# Designing a minibinder against the thioesterase FadM

The target is the long-chain acyl-CoA thioesterase FadM from unclassified Spirochaetota.

Target sequence: MKGITEIKVRGYHLDIYGHVNNARYIEFLEEARWAIFDDSDVGISIMAKGLAFTVVNINVSYKNEARVNETLVIYTEPKAFGSKSVTLSQNAFRKSDGKPVIEAEVTFVLVDRNTGKAIALDDEIKNILIGVGNQ

Starting binder: GPYSQEFDKDKPIRPSDFTDEIQRLLAEKNGGDTHAVGVTANITFTIDPETKRVTIEVDVERHN

This is the structural model for those sequences.
């Protein structure tokens, strides 16, 4: 799950005060994860096993704002594996000047749709989550 | 306060499903400031396996 995603801030991203509010940046981080699924078979492979991606924690540092018409460059990569959890690093920068906007760690588990319980990560699943980005 | 709802095992937890609730919780911790910088937020999604409730908790640390 490694990739680089560009998101342009549009007028409809702004709240009534003309700012990207801090919860919107969480949506940008999620879009970057979806872009990785679109560019690979990770999402399809996990869902075919009857598993669902479930976010359990986001640790996010808000460094600078991004304004309308600025482009965010979001770097996503695996940081750590626990027995049941995956932590991604997601760091976003303004394309125009390289200033950091967001520094984040996103932790998710895989939930078995039949049991509703998080599963332990085996080597096959870890290879799916890493595989394309490792080669 | 924390946000809570019943967990649906057929719907994975996606933070984007809770944007308004996350924004409210973040703003509560930042004196109503919806775009504060120089802060770190810890957003935790907890599923109680017995009650099947999903809770969202937000803690914010400011950096002076």
């Amino acid at each position: 799950m490694k990739g680089i995603t560009e998101i342009k801030v549009r007028g409809y991203h702004l709240d009534i005060y003309g700012h990207v509010n801090n919860a919107r940046y969480i949506e940008f981080l999620e879009e970057a994860r979806w872009a990785i699924f679109d560019d690979s078979d990770v999402g399809i492979s996990i869902m075919a096993k009857g598993l669902a991606f479930t976010v359990v924690n986001i640790n996010v540092s808000y460094k600078n704002e991004a304004r309308v018409n600025e482009t965010l460059v979001i770097y996503t990569e695996p940081k750590a594996f626990g027995s049941k959890s995956v932590t991604l690093s997601q760091n976003a920068f303004r394309k125009s000047d390289g200033k950091p906007v967001i520094e984040a760690e996103v932790t998710f588990v895989l939930v078995d749709r039949n049991t509703g319980k998080a599963i332990a990560l085996d080597d096959e699943i870890k290879n799916i989550l890493i595989g394309v980005g490792n080669q | 306060g924390p946000y809570s709802q019943e967990f649906d095992k057929d719907k994975p937890i996606r933070p984007s499903d809770f944007t308004d609730e996350i924004q409210r919780l973040l703003a509560e911790k930042n004196g109503g400031d919806t775009h504060a910088v120089g802060v770190t937020a810890n957003i935790t999604f907890t599923i109680d396996p017995e009650t099947k409730r999903v809770t969202i908790e937000v803690d914010v640390e400011r950096h002076n």

All structures and effects on binding described here come from computation, not from measurement.

## The strand, the helix and the loop between them

Q: Binder F45, in the strand, lies against target V55, V56 and I58. What does F to T at position 45 do?

A: The predicted effect is neutral, and the starting binder remains the working design. Threonine gives up the hydrophobic contacts but keeps the backbone hydrogen bond to target V56, which suggests that strand pairing matters more here than the ring.

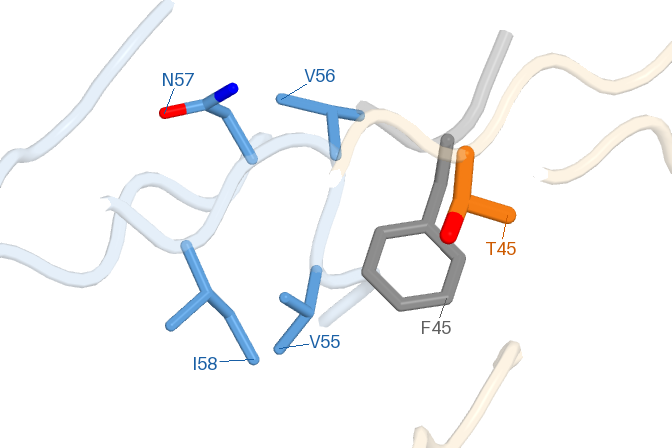
F to T at position 45 beside target V55, V56 and I58, with the old side chain gray, the new one orange and target residues blue. Throughout, dashed lines are the polar contacts of just the one model drawn; the discussion ignores those that don't recur across predictions.

Q: Binder H35, in the central loop, touches target H19 and E65. What follows from H to S at position 35?

A: Predicted binding is much the same, so histidine stays. The smaller serine still reaches target H19, and the lost contact with E65 seems to be worth little.

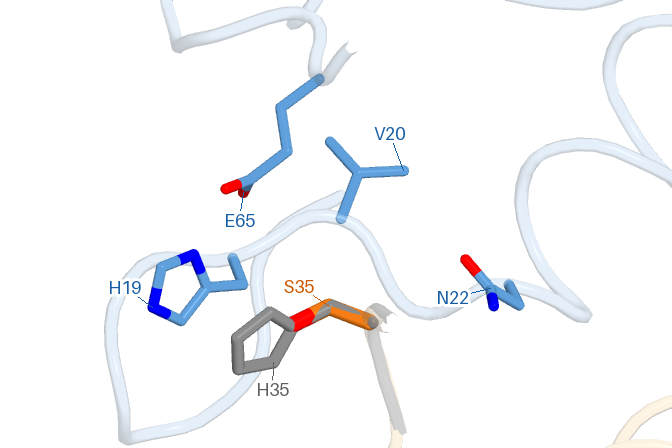
H to S at position 35, with target H19 and E65.

Q: Binder V37, in the same loop, rests against target K63 and N64. How does V to M at position 37 fare?

A: The mutation is computed to be neutral and is not kept. Methionine also reaches target Y25, Y62 and E65, but the cost of ordering a flexible side chain may offset the wider contact.

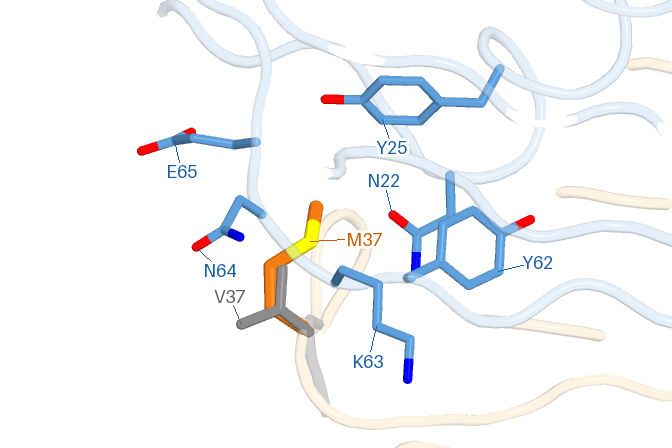
V to M at position 37, with target Y25 and Y62 through E65.

Q: Binder Q23, in the helix, touches target N21 and A23 and hydrogen-bonds to the A23 backbone. What about Q to W at position 23?

A: The mutant is predicted to bind about as tightly, and glutamine stays. Tryptophan holds only target N21, while binder H35 picks up target D15, Y17 and N21, perhaps making up the loss.

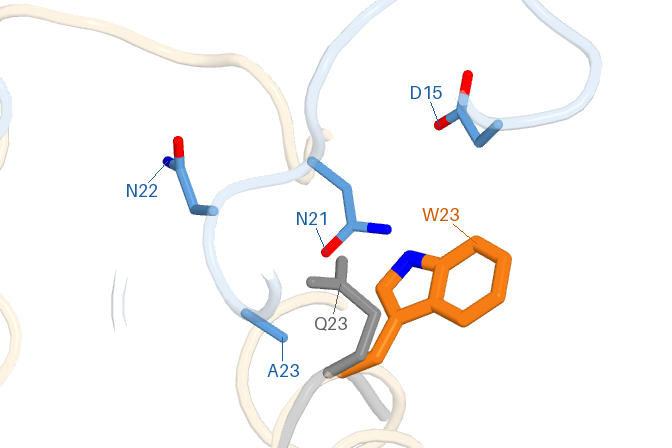
Q to W at position 23, with target D15, N21, N22 and A23.

Q: Binder L26, in the helix, meets target N22 and A23, and binder F45 covers target V55, V56 and I58. What comes of L to F at position 26 with F to L at position 45?

A: The predicted effect is negative, and the pair is dropped. Binder F26 loses target A23, L45 loses target I58, and Q23 loses its hydrogen bond to the target backbone. Since position 45 tolerates threonine, the bulkier ring at 26 is a plausible cause, though it is not tested alone.

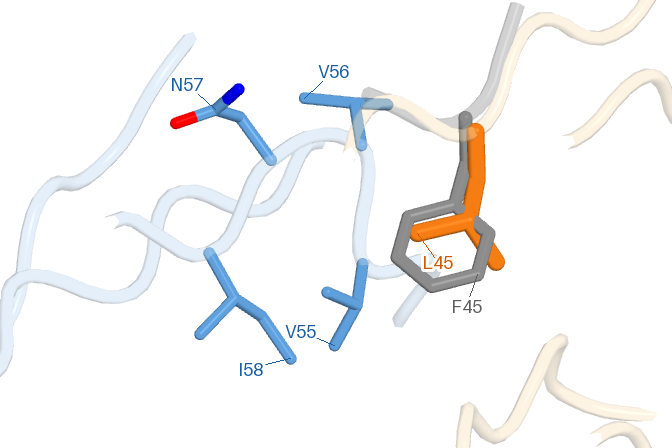
F to L at position 45, with target V55 through I58.

Q: Binder N42, in the strand, hydrogen-bonds to target N57. What does N to K at position 42 do?

A: Predicted binding hardly moves, so asparagine stays. Lysine only grazes target N57, I58 and N59, and binder I43 also loses its bond to N57. These polar links appear dispensable.

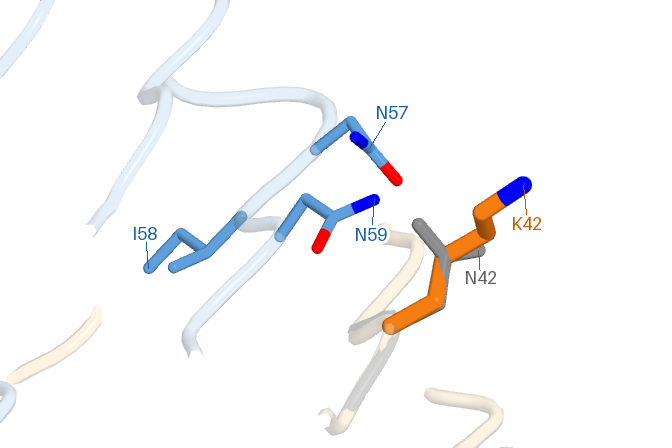
N to K at position 42, with target N57, I58 and N59.

## The N-terminal loop and the strand

Q: Binder S4, in the N-terminal loop, has no consistent contact with the target. What happens with S to D at position 4?

A: This mutant is predicted to bind more tightly and becomes the working design. Aspartate forms a salt bridge with target K84, and binder Y3 settles against target V56, S85 and T107. The charge pair probably anchors a loose end, letting its neighbor engage too.

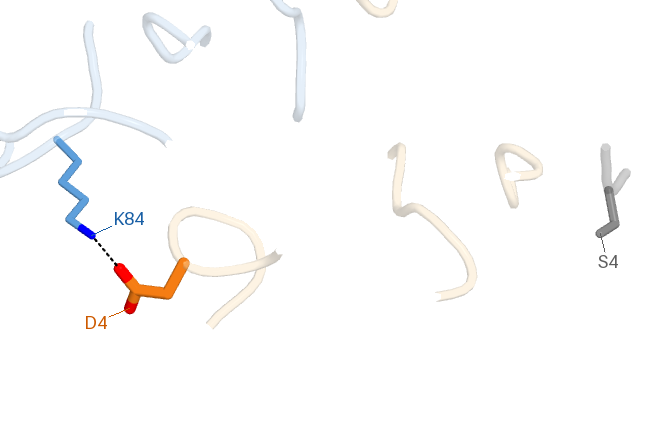
S to D at position 4 with target K84, the old binder overlaid on the new pose.

Q: Binder A41 and F45 pair through their backbones with target V60 and V56, and F45 also touches V55, V56 and I58. How do A to I at position 41 and F to Y at position 45 fare together?

A: The combination is computed to be unfavorable and is discarded. Tyrosine keeps the old contacts and isoleucine adds target N22 and Y62, but binder Q23 loses a hydrogen bond to target N22 and L26 loses target A23. Bulk at 41 may nudge the helix away, although the mutations cannot be separated.

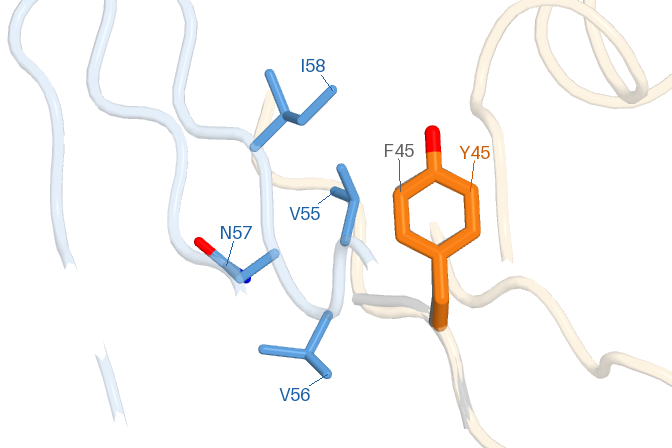
F to Y at position 45, with target V55 through I58.

Q: Binder N42 and T44 both hydrogen-bond to target N57. What is the effect of N to Q at position 42 with T to R at position 44?

A: The predicted effect is neutral, and neither is kept. Glutamine preserves its bond, while arginine merely brushes target V56 and N57. This edge of the strand seems tolerant of different polar side chains.

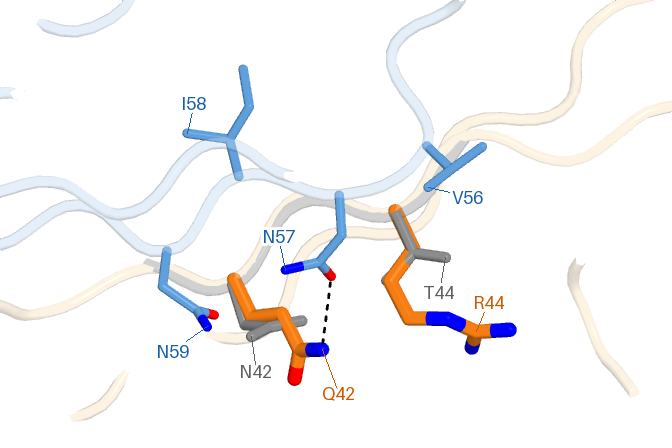
N to Q at position 42 and T to R at position 44, with target V56 through N59.

## The N-terminal loop and the start of the helix

Q: Binder K9, in the loop, leans on target R113, and binder P15, in the helix, touches target V55 and I58. What about K to F at position 9 with P to M at position 15?

A: The mutant is predicted to bind more weakly and is set aside. Binder F9 finds target T54, V56, V109 and V111, and M15 adds target I26 and E30. However, binder D4 loses its salt bridge and Y3 loses target S85 and V109. The new contacts may come at the anchor's expense, though neither mutation is isolated.

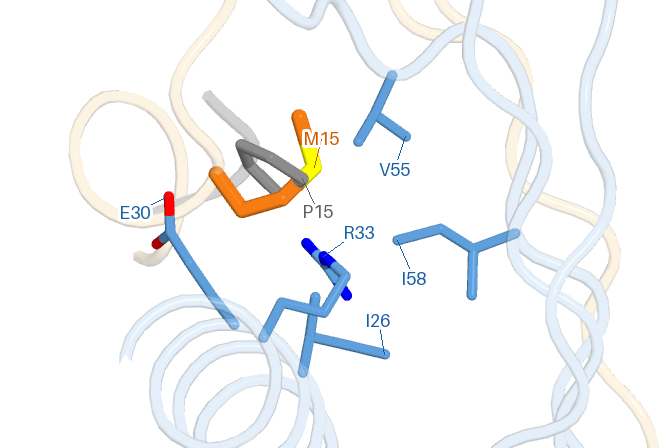
P to M at position 15, with target I26, E30, R33, V55 and I58.

Q: Binder P2 only skims target V56, and binder S16 hydrogen-bonds to target E30 through both side chain and backbone. What comes of P to D at position 2 with S to Y at position 16?

A: The predicted effect is positive, and both mutations join D4 in the working design. Tyrosine lies against target E27 and keeps the backbone bond to E30. Binder D2 sits loosely near target K84, and binder E6 now touches target G116. Added ring contact, charge attraction or both could be responsible.

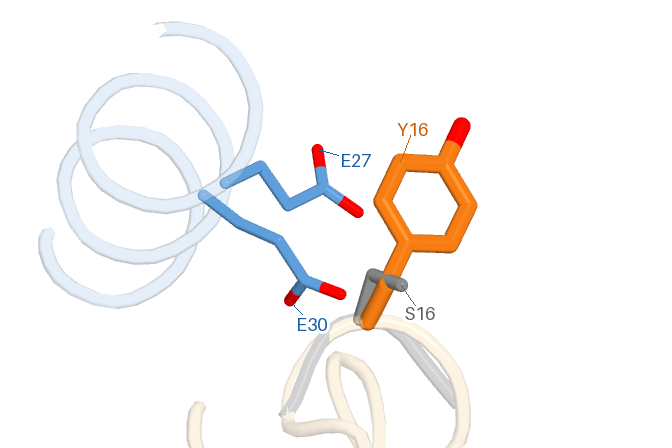
S to Y at position 16, with target E27 and E30.

Q: Binder D4 forms a salt bridge with target K84 and a backbone hydrogen bond to target K117. What does D to I at position 4 do?

A: The mutation is computed to be strongly unfavorable, so aspartate stays. Isoleucine makes no lasting contact, and binder Y3 comes away from target V56, S85 and V109. As with serine, an uncharged residue here apparently cannot hold the N-terminus in place.

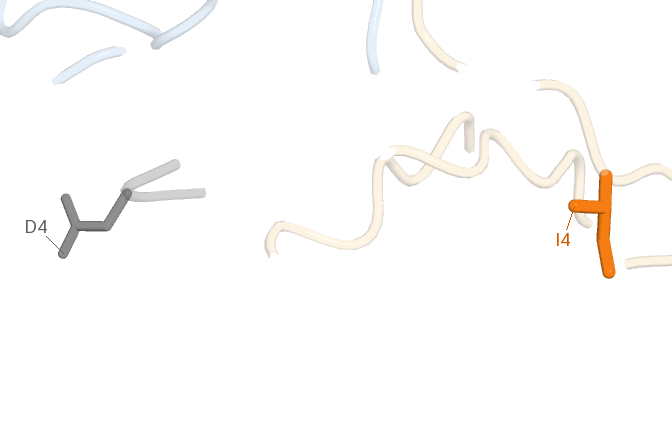
D to I at position 4, the old binder overlaid on the new pose, with no target residue near enough to draw.

## The loops on either side of the helix

Q: Binder P12 touches target A52, and binder V37 touches target K63 and N64. How do P to V at position 12 and V to L at position 37 fare?

A: Weaker binding is predicted, and the pair is dropped. Valine only grazes target A52, F53 and T54, leucine trades target K63 for Y62, and binder E6 loses target G116. These small shifts do not show which mutation is responsible.

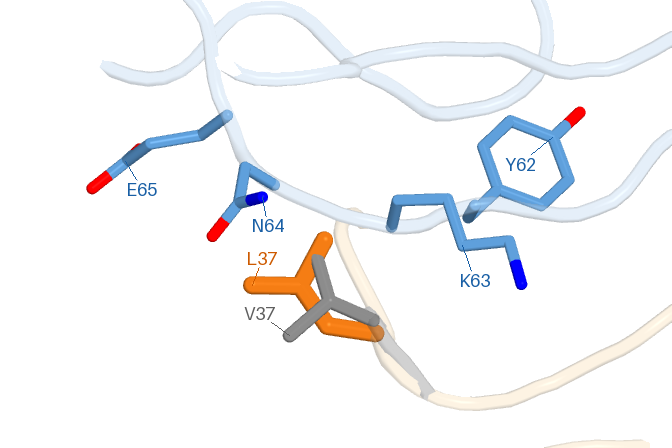
V to L at position 37, with target Y62 through E65.

Q: With binder P12 again resting on target A52, what does P to A at position 12 do?

A: The computed effect is neutral, and proline stays. Alanine makes only faint contact, while binder I13 gains a backbone hydrogen bond to target T54. Proline's own contact seems inessential.

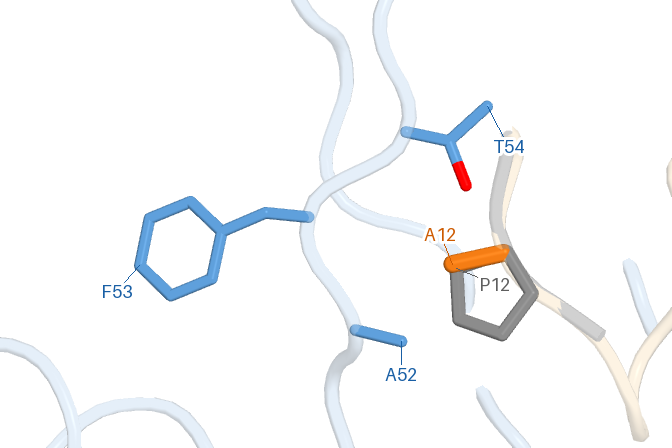
P to A at position 12, with target A52, F53 and T54.

Q: Binder Y3 nestles against target V56, S85 and V109. What follows from Y to F at position 3?

A: Binding is predicted to be about equal, so tyrosine stays. Phenylalanine touches the same residues, suggesting that the ring makes the contact and the hydroxyl adds little.

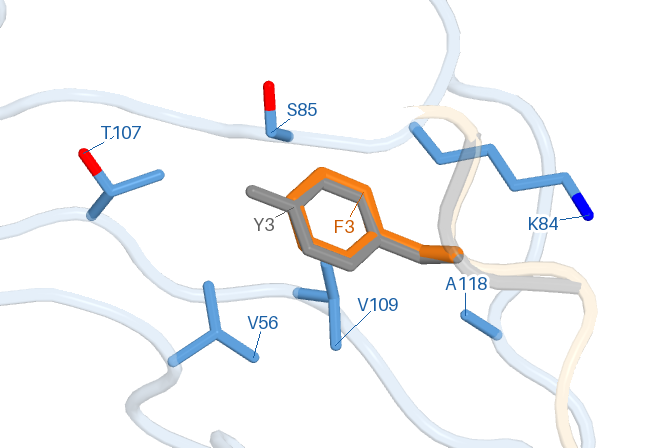
Y to F at position 3, with target V56, S85 and V109 among its surroundings.

Q: Binder T34, in the central loop, hydrogen-bonds to target N21 and, backbone to backbone, to N22. What about T to I at position 34?

A: The predicted effect is neutral, and threonine stays. Isoleucine keeps the backbone bond and lies against target Y17 and N21, while binder H35 gains target D15, Y17 and N21. These contacts may balance the lost side-chain bond.

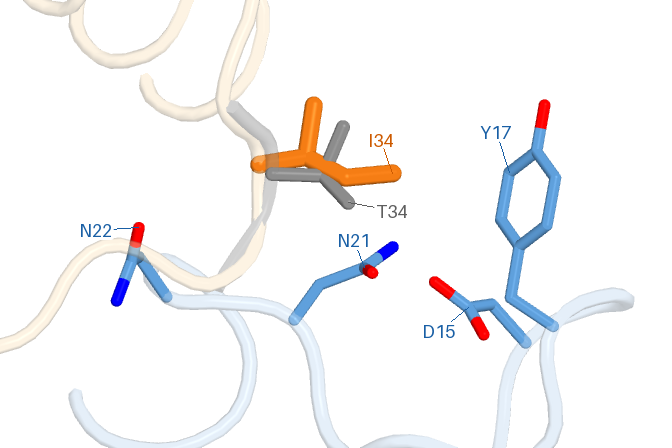
T to I at position 34, with target D15, Y17, N21 and N22.

Q: Binder Q23 hydrogen-bonds to the backbone of target N22 and A23, and binder T34 bonds to target N21 and N22. What happens when Q to M at position 23 accompanies T to I at position 34?

A: This mutant is predicted to bind more weakly and is not kept. Methionine touches target N21 and A23 without hydrogen bonding, and isoleucine sits as it did alone, which points to methionine or the combination. Tryptophan at 23 also gave up hydrogen bonding without a penalty in the starting binder, so removing both polar side chains together may be the problem.

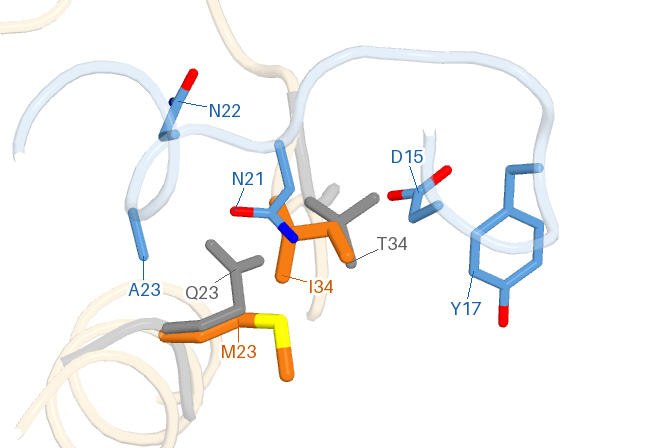
Q to M at position 23 and T to I at position 34, with target D15, Y17, N21 and N22.

Q: Binder K9 lies along target R113. What does K to H at position 9 do?

A: The mutation is computed to be unfavorable, and lysine stays. Histidine hydrogen-bonds to the backbone of target R113, T115 and G116, while binder E6 loses G116. A ring here may disturb the neighboring loop, as phenylalanine might have, but the contacts do not clearly explain the result.

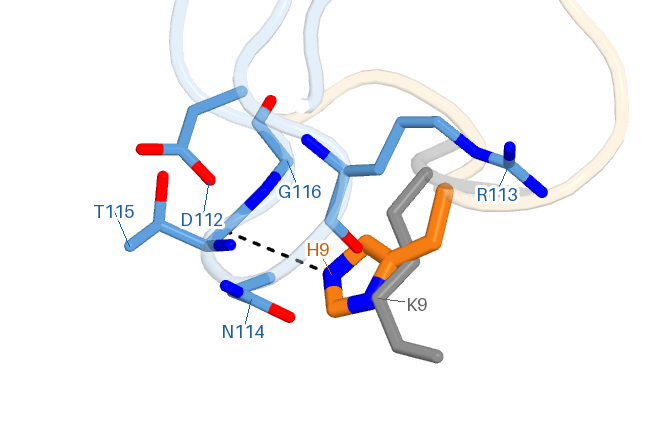
K to H at position 9, with target D112 through G116.

## What FadM wants from a binder

The best design carries P to D at position 2, S to D at position 4 and S to Y at position 16. It is predicted to bind far more tightly than the starting binder, with a confidently modelled interface.

Final binder: GDYDQEFDKDKPIRPYDFTDEIQRLLAEKNGGDTHAVGVTANITFTIDPETKRVTIEVDVERHN

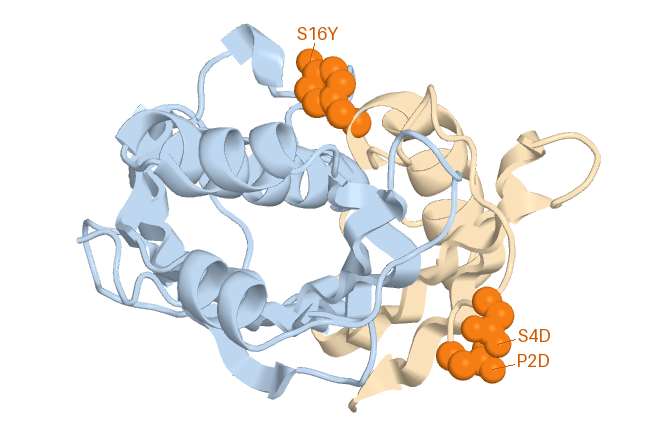
The final complex, with the target pale blue, the binder pale orange and side chains that differ from the start as orange spheres.

Above all, the predictions favor aspartate at binder position 4, facing target K84. Around it, binder Y3 (or F3) and F7 cover the largely hydrophobic surface at target V56 and V109. Binder D2 and Y16 are favored as a pair.

The modelled interface also rests on binder residues 38 to 45 pairing with target V56 through Y62. This is largely backbone bonding, with some freedom of side chain at 42, 44 and 45. In the helix, binder T19 hydrogen-bonds to target E27, and I22, Q23 and L26 surround target A23.

The predictions favor keeping lysine at binder position 9 and a polar residue at 23 or 34. They argue against a hydrophobic residue at 4 and, less certainly, extra bulk at 26 or 41. Added contacts alone are a poor guide, especially when they loosen the N-terminal anchor.